# Reviewing a helical minibinder against Csm2

The starting design was a 63-residue minibinder with three helices, set against Csm2, a CRISPR type III-A-associated protein from Eubacteriales.

Target sequence: MDNQTVINTPEEPVTKQASSMDTTSTTQRDNTPVYLPAGYLSEGYYATTDSGAKYLRPEFVGKYAEIMASLLADMKPADFNGLLREMKRSKKKTLPFEARLTAAAEMLPKGLALVHRKKAPALLVTFVKDNLDHIHDDADWYAYYRHLEAIAGYMIGGDT

Starting design: DINWNYNLSPEEMKKMAKEIVKAMEDPEKRDKIAREVVRRFGKNPQFWNFLTEELAKLEKEEQ

Modelled complex:
């Protein structure tokens, strides 16, 4: 008799929250930058606590990485991961800074080739060049590497 | 192939950037050319502006 227990099935509540995500995507599309925000690297990779300790600015593993992954949405994650292969090989080695910097610099010719093959947008070259210009020591190198890993993570997890 | 002359005027840099992008059409040479570009012009900001402009034209090619 009372089969209407189904009527109290809140079938739409969770779905409507997912619809909010679609609205968020539309808002992001309306405000999607051509590139990363102005001042993206102006303060470097690190912030300082009140006691003087340095820590990686969370934007580089959060919002900036998410934006960059969105800008690279048409790029295959495997192609992006291929760009940082030399840095991965250099991560755990005891190397002079110049050798670590060379490993990061390999991303630039590889990125140029990918852009020419239409496998990446031209902004990728700008992104790599901007970051390389801000690597002054091993700490910056490692910050860039963590930034890249976060971007790759958003590219895989952000199935869009 | 490509003349890798490094003391170029802005107009010569623009022409060089066009020649480099065209030369990279050869898949056998593409990676080598990209490495030479970085090695020779990596610290020349004006050249990179011209190069990225030429690369961006590829995105609009036939589109």
């Amino acid at each position: 008799m009372d089969n209407q227990t189904v009527i109290n099935t809140p079938e739409e509540p969770v779905t409507k929250q997912a619809s909010s995500m679609d609205t968020t995507s539309t808002t992001q599309r309306d405000n999607t930058p051509v590139y990363l925000p102005a001042g993206y690297l102006s303060e470097g990779y690190y912030a300082t606590t009140d006691s003087g300790a340095k820590y990686l600015r969370p934007e580089f593993v959060g919002k900036y990485a998410e934006i960059m992954a969105s800008l690279l949405a048409d790029m295959k994650p495997a192609d992006f991961n291929g760009l940082l292969r030399e840095m991965k090989r250099s991560k755990k080695k005891t190397l002079p800074f110049e050798a670590r910097l060379t490993a990061a610099a390999e991303m630039l010719p590889k990125g140029l080739a990918l852009v020419h093959r239409k496998k990446a947008p031209a902004l990728l070259v700008t992104f790599v060049k901007d970051n390389l210009d801000h690597i002054h020591d091993d700490a910056d190198w490692y910050a860039y590497y963590r930034h890249l890993e976060a971007i790759a993570g958003y590219m895989i997890g952000g199935d869009t | 192939d490509i003349n890798w002359n490094y003391n170029l005027s802005p107009e010569e840099m623009k022409k060089m950037a066009k020649e480099i992008v065209k030369a990279m059409e050869d898949p056998e040479k593409r990676d080598k050319i990209a490495r030479e570009v970085v090695r020779r012009f990596g610290k020349n900001p004006q050249f990179w502006n011209f190069l990225t402009e030429e690369l961006a034209k590829l995105e609009k090619e036939e589109q």

The structures were modelled, so every binding effect here is a prediction rather than a measurement.

The binder sat on a largely helical patch of the target. Its first helix brought V21, M24 and E25 against target H116. Its second laid A34, V37 and V38 across target L108, P109 and L112, while R35 formed a salt bridge with target E106. Its third ran from W48, near target V125, to E59 and the loop residue E61, beside the target loop around K118 and P121.

## R30T

On this prediction, R30T would weaken binding. The arginine in helix 2 had rested against target A113 and R117, despite sharing the latter's charge. The threonine mutant could not be placed reliably, suggesting that the long side chain was worth more than any repulsion cost.

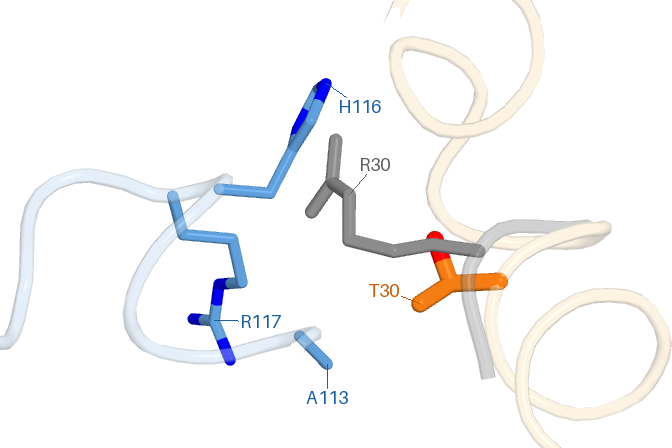
R30T overlaid on the earlier pose near target A113, H116 and R117, with the old side chain gray, the new one orange and target residues blue. Each close-up shows one of several predicted models, with close polar atoms joined by dashes; a bond that most other predictions lack is treated as absent in the text.

## T52V/L58Y

Predicted binding by the T52V/L58Y mutant far surpassed that of the starting design. In helix 3, valine kept threonine's contact with target V125, replacing a hydroxyl with a methyl that plausibly suited this nonpolar neighbor. Tyrosine kept leucine's contact with target H116 and also reached K118, gaining a backbone hydrogen bond there. Neither edit was tested alone, and both were carried forward in the running best.

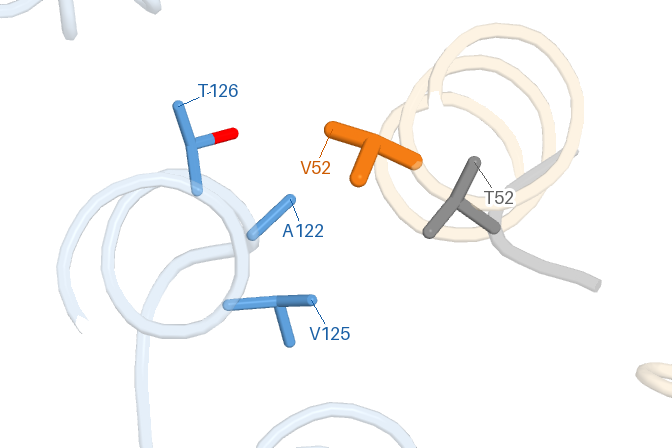
T52V beside target A122, V125 and T126.

## A34Q

Computed for A34Q: much weaker binding. The alanine in helix 2 had nestled against target P109 and L112, and the mutant had no dependable docking. Glutamine was probably too large for that close approach.

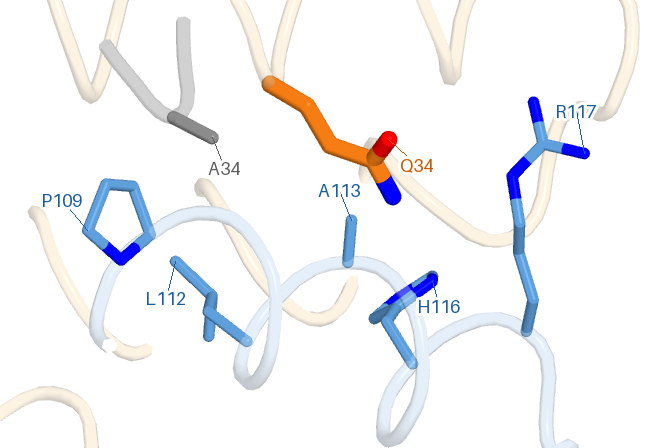
A34Q with target P109, L112, A113, H116 and R117.

## M24L/L51A

Placed in the running best, M24L/L51A shifted predicted binding sharply for the worse. The binder moved, and position 24 traded target L112 and H116 for P109 and A113. A51 still touched target L112, though with less side chain to offer.

Binder V21 lost its hydrogen bond to target H116, R30 left target R117, and A34 left target L112. New nonpolar contacts from V21 and a salt bridge between binder D31 and target K110 apparently did not compensate. Either edit could have caused the shift.

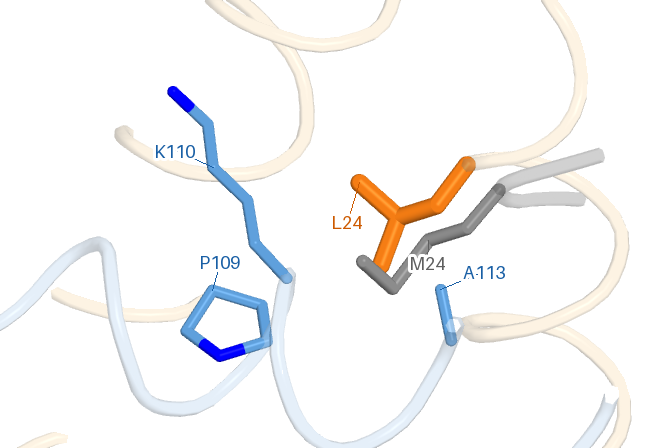
M24L near target P109, K110 and A113, with the old binder overlaid on the new pose.

## W48E

W48E was flagged for a possible large loss of affinity. The tryptophan in helix 3 had spanned target L108, L112, V125 and K129, and modelling found no convincing placement without it. Glutamate could in principle pair with the lysine, but it likely left the hydrophobic surface uncovered.

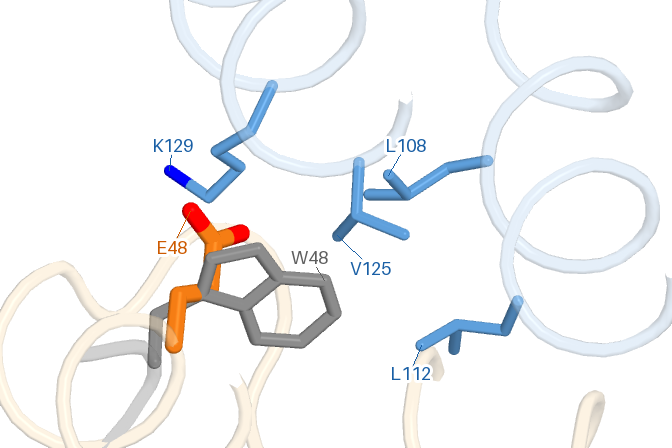
W48E overlaid on the earlier pose, with target L108, L112, V125 and K129.

## E25H/Y58R

In the model, E25H/Y58R essentially left binding as it was. H25 touched target H116 as glutamate had. R58 stayed against H116 and hydrogen-bonded to its backbone, but lost tyrosine's contacts with target K118 and put a positive charge near it. Binder E59 also picked up target A122. Gains and losses may have cancelled, and the pair was not kept.

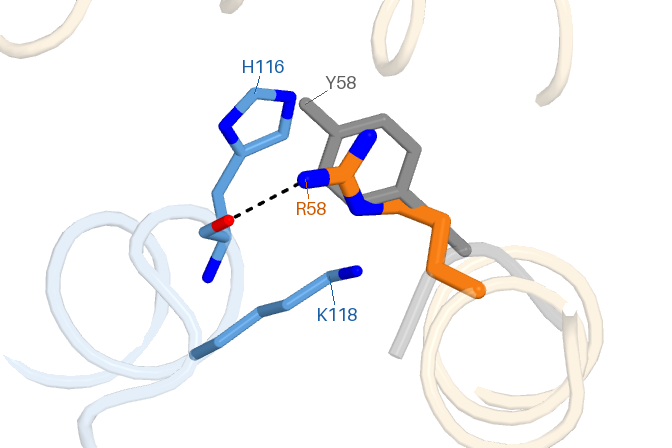
Y58R beside target H116 and K118.

## R30Q/E61L

The prediction was that R30Q/E61L would make binding much weaker. Arginine had leaned on target A113, H116 and R117. Glutamine kept A113, removed the like charge and hydrogen-bonded to H116 and R117, while position 61 only grazed target K118 before and after. These contacts did not readily explain the loss, although R30T pointed toward the missing arginine.

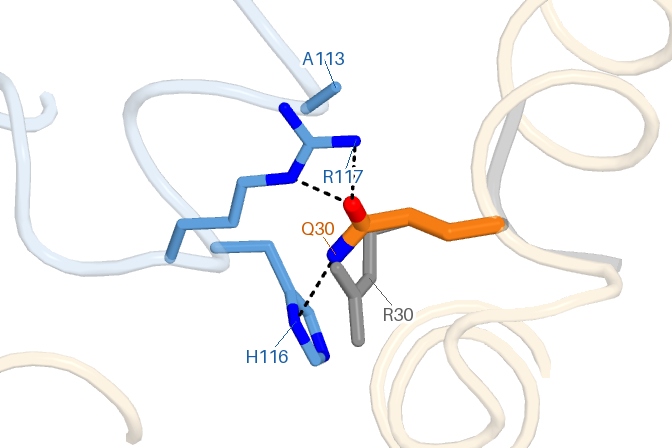
R30Q with target A113, H116 and R117.

## A34E

Modelled binding by the A34E mutant trailed far behind the running best, and its position on the target was uncertain. Glutamate brought bulk and charge to where alanine had met target P109 and L112. Since neutral glutamine had also fared badly, charge was unlikely to be the whole cause.

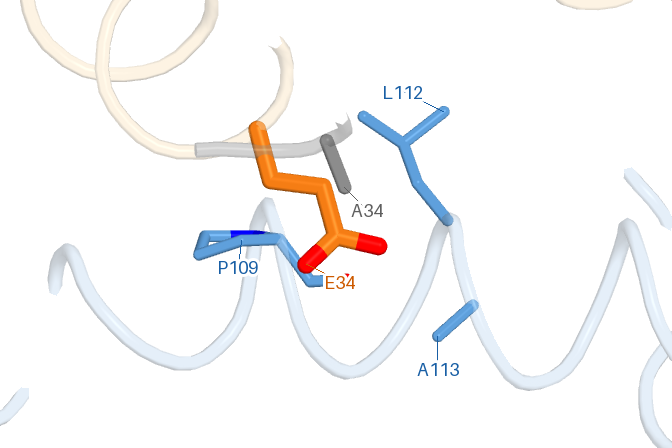
A34E facing target P109, L112 and A113.

## L55V

For L55V, the computation gave far weaker binding. The leucine in helix 3 had contacted target V115, and the mutant yielded no trustworthy complex. Valine is shorter and less favorable in helices, so hydrophobicity alone seemed insufficient here.

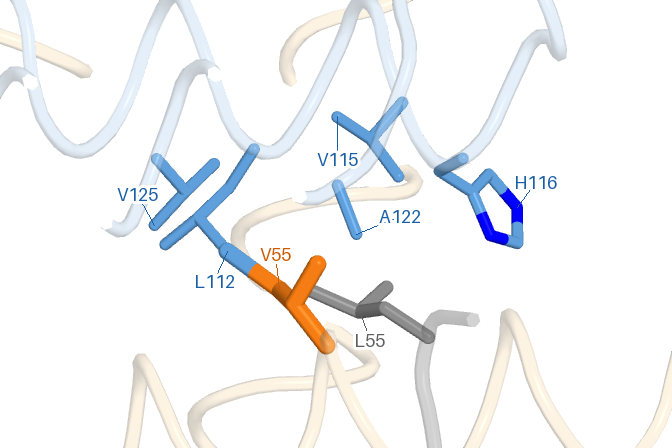
L55V among target L112, V115, H116, A122 and V125.

## A34M

Introducing A34M moved predicted binding strongly in the unfavorable direction and left the docking unresolved. Methionine should suit the nonpolar target P109 and L112 chemically, yet it fared like glutamine and glutamate. Size was the likeliest common problem.

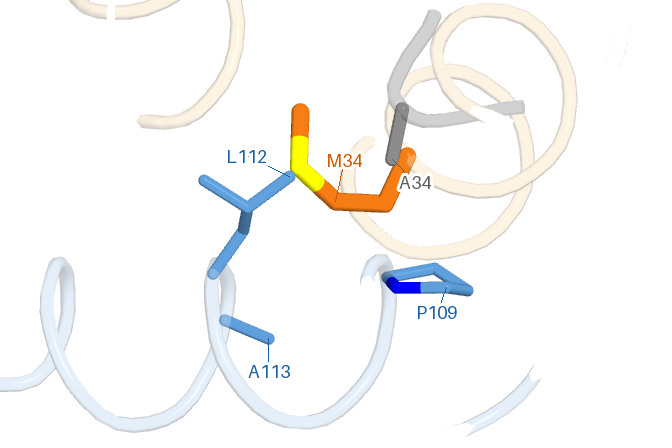
A34M facing target P109, L112 and A113.

## R30M

The flag on R30M was a possible steep drop in affinity. Methionine offered a long, uncharged chain in place of arginine's contacts with target A113, H116 and R117, but no reliable arrangement emerged. A flexible nonpolar chain was apparently no substitute.

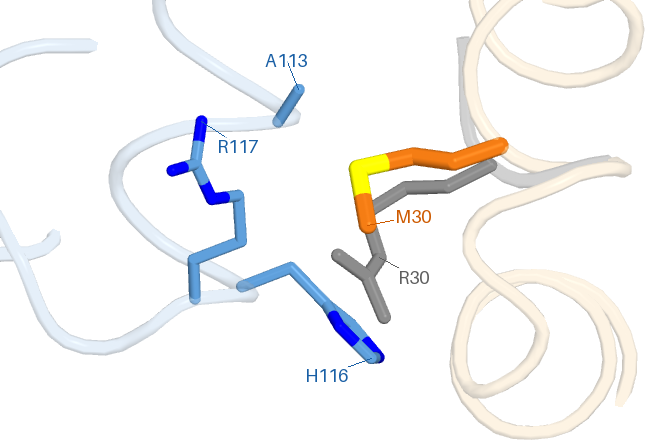
R30M overlaid on the earlier pose, near target A113, H116 and R117.

## L55F/E59D

What L55F/E59D did was greatly reduce predicted binding. F55 lay against target L112 and H116 rather than V115. The shorter D59 kept the hydrogen bond to the backbone of target A122, but leaned on that residue instead of P121. The ring may have fitted poorly, though its effect could not be separated from the aspartate's.

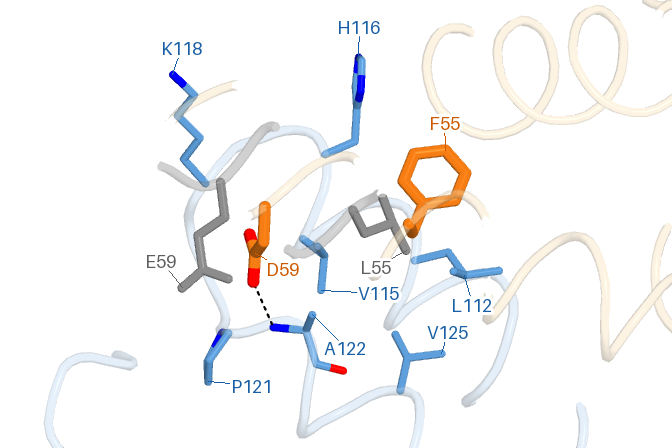
L55F/E59D with target L112, V115, H116, K118, P121, A122 and V125.

## M24Q/R30T

As modelled, M24Q/R30T would weaken binding greatly, and the mutant could not be positioned with confidence. Glutamine put a polar amide where methionine had covered target L112 and H116, and threonine shortened the reach toward target R117. R30T had already been unfavorable alone, so M24Q's share remained unknown.

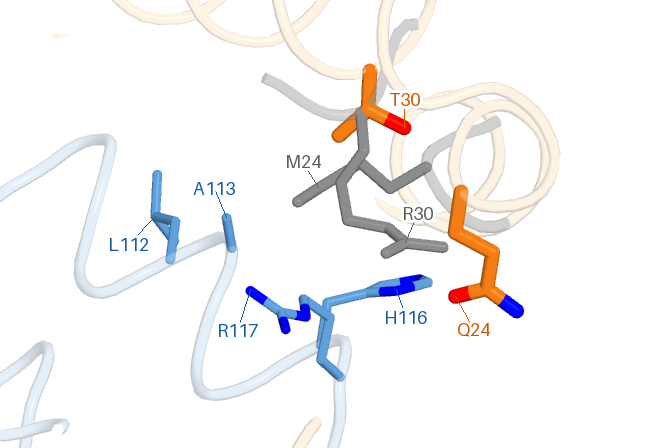
M24Q/R30T overlaid on the earlier pose, with target L112, A113, H116 and R117.

## D31F/E61I

Predicted binding by the D31F/E61I mutant resembled that of the running best. D31 in helix 2 had only brushed target A113, whereas phenylalanine lay against target P109 and K110. I61 turned a glancing contact with target K118 into a backbone hydrogen bond. These additions, perhaps too peripheral to matter, were not carried forward.

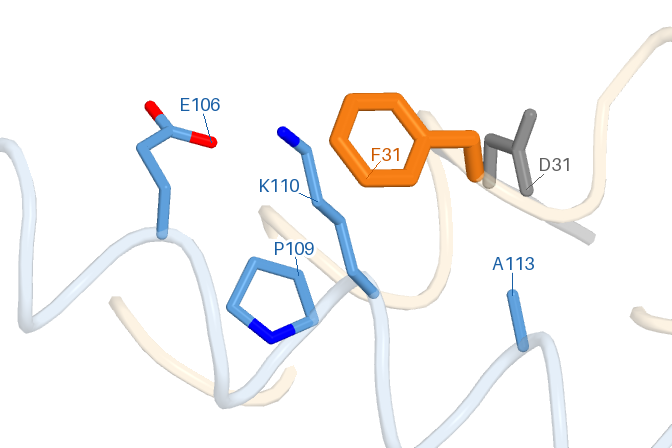
D31F near target E106, P109, K110 and A113.

## R30L

The computed result for R30L was much weaker binding, with no credible docking. Leucine is hydrophobic and favors helices, but lacks the reach and charged tip of the arginine that had lain along target A113, H116 and R117. Either could have been missed.

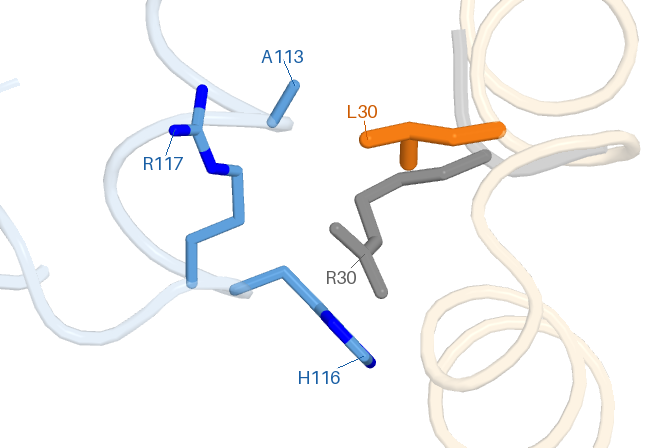
R30L overlaid on the earlier pose, near target A113, H116 and R117.

## V38G

In the running best, V38G shifted modelled binding heavily for the worse. Valine had covered target L108 and P109, and the mutant's placement was unreliable. Glycine removed that nonpolar side chain and may also have loosened helix 2.

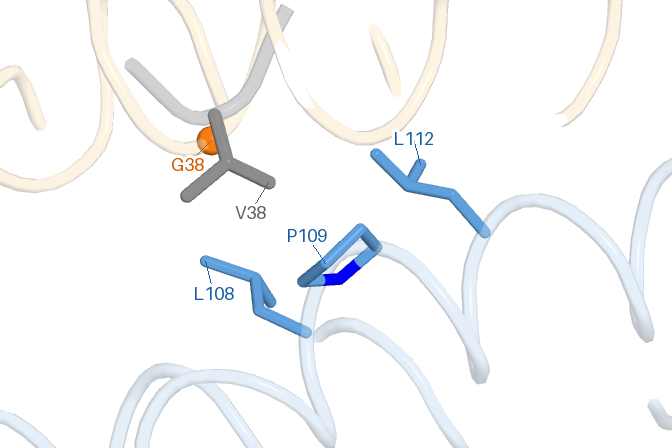
V38G opposite target L108, P109 and L112.

## R30D

R30D drew a flag for a possible major affinity loss. Aspartate might have attracted target R117, but the model could not settle on a complex. With short, polar, nonpolar and acidic replacements all unfavorable, arginine's combination of length and guanidinium group seemed to matter.

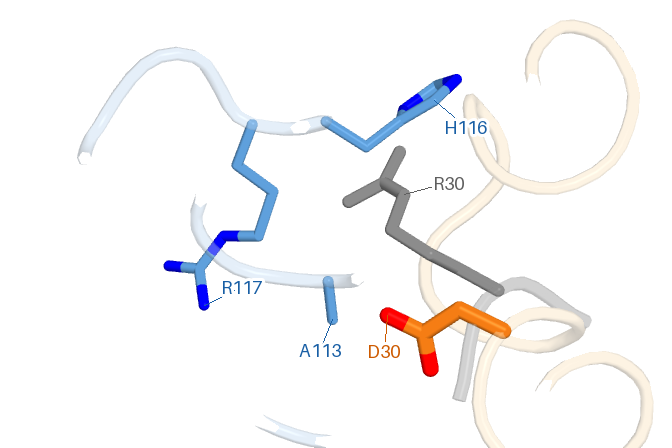
R30D overlaid on the earlier pose, near target A113, H116 and R117.

## V21T

The predicted effect of V21T was to cut binding sharply, leaving the docking in doubt. V21 had hydrogen-bonded to target H116 through its backbone, which threonine could also do, so that contact did not explain the result. The added hydroxyl may have disturbed how helix 1 sat.

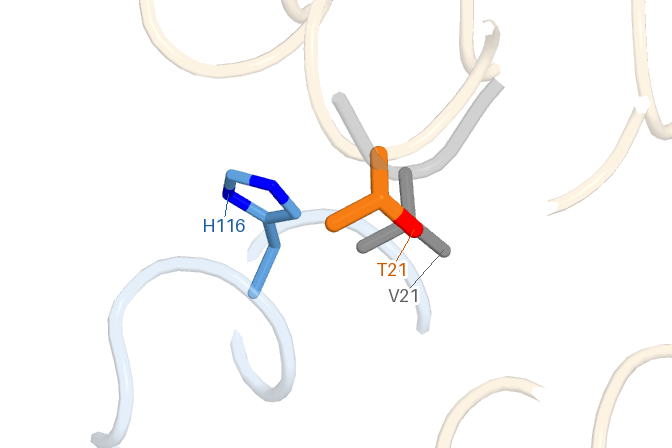
V21T overlaid on the earlier pose beside target H116.

## E59Q

On this prediction, E59Q would make binding much stronger. Glutamate had touched target P121 and hydrogen-bonded to the backbone of A122. Glutamine bonded to the backbones of target V115, A120 and A122, probably because its amide can donate hydrogen bonds to carbonyls as well as accept them. The gain came even though binder Y58 lost its hydrogen bond to target K118, and the edit was kept.

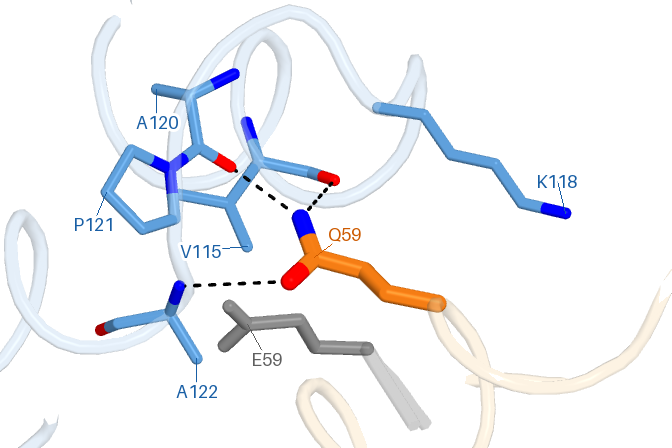
E59Q with target V115, K118, A120, P121 and A122.

## The final design

The best design overall was T52V/L58Y/E59Q, with a confidently modelled interface and far stronger predicted binding than the start.

Final sequence: DINWNYNLSPEEMKKMAKEIVKAMEDPEKRDKIAREVVRRFGKNPQFWNFLVEELAKYQKEEQ

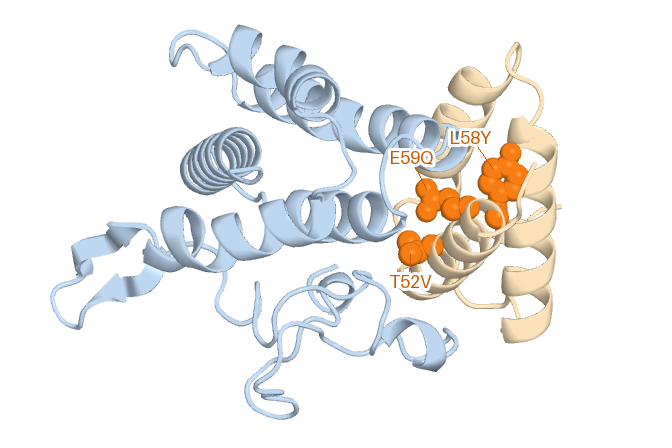
The final complex, with the target pale blue, the binder pale orange and the side chains that differ from the start as orange spheres.

## What Csm2 wants from a binder

The predictions favored closely fitted nonpolar cover over target L108, P109, L112, V115 and V125. On the binder, that meant a small alanine at 34, valine at 38, the broad tryptophan at 48 and leucine at 55. They also favored retaining V21 and R30 near target H116, despite the arginine's proximity to target R117. M24 and L51 looked worth keeping, although neither was changed alone.

The predicted gains lay along helix 3: V52 against target A122 and V125 together with Y58 against target H116 and K118, and a neutral amide at 59 to meet the target's backbone. Binder positions 25, 31 and 61 tolerated the paired changes E25H/Y58R and D31F/E61I without benefit.

The models argued against enlarging A34, replacing R30, trimming V38 or L55, and putting a polar or charged side chain at 21 or 48.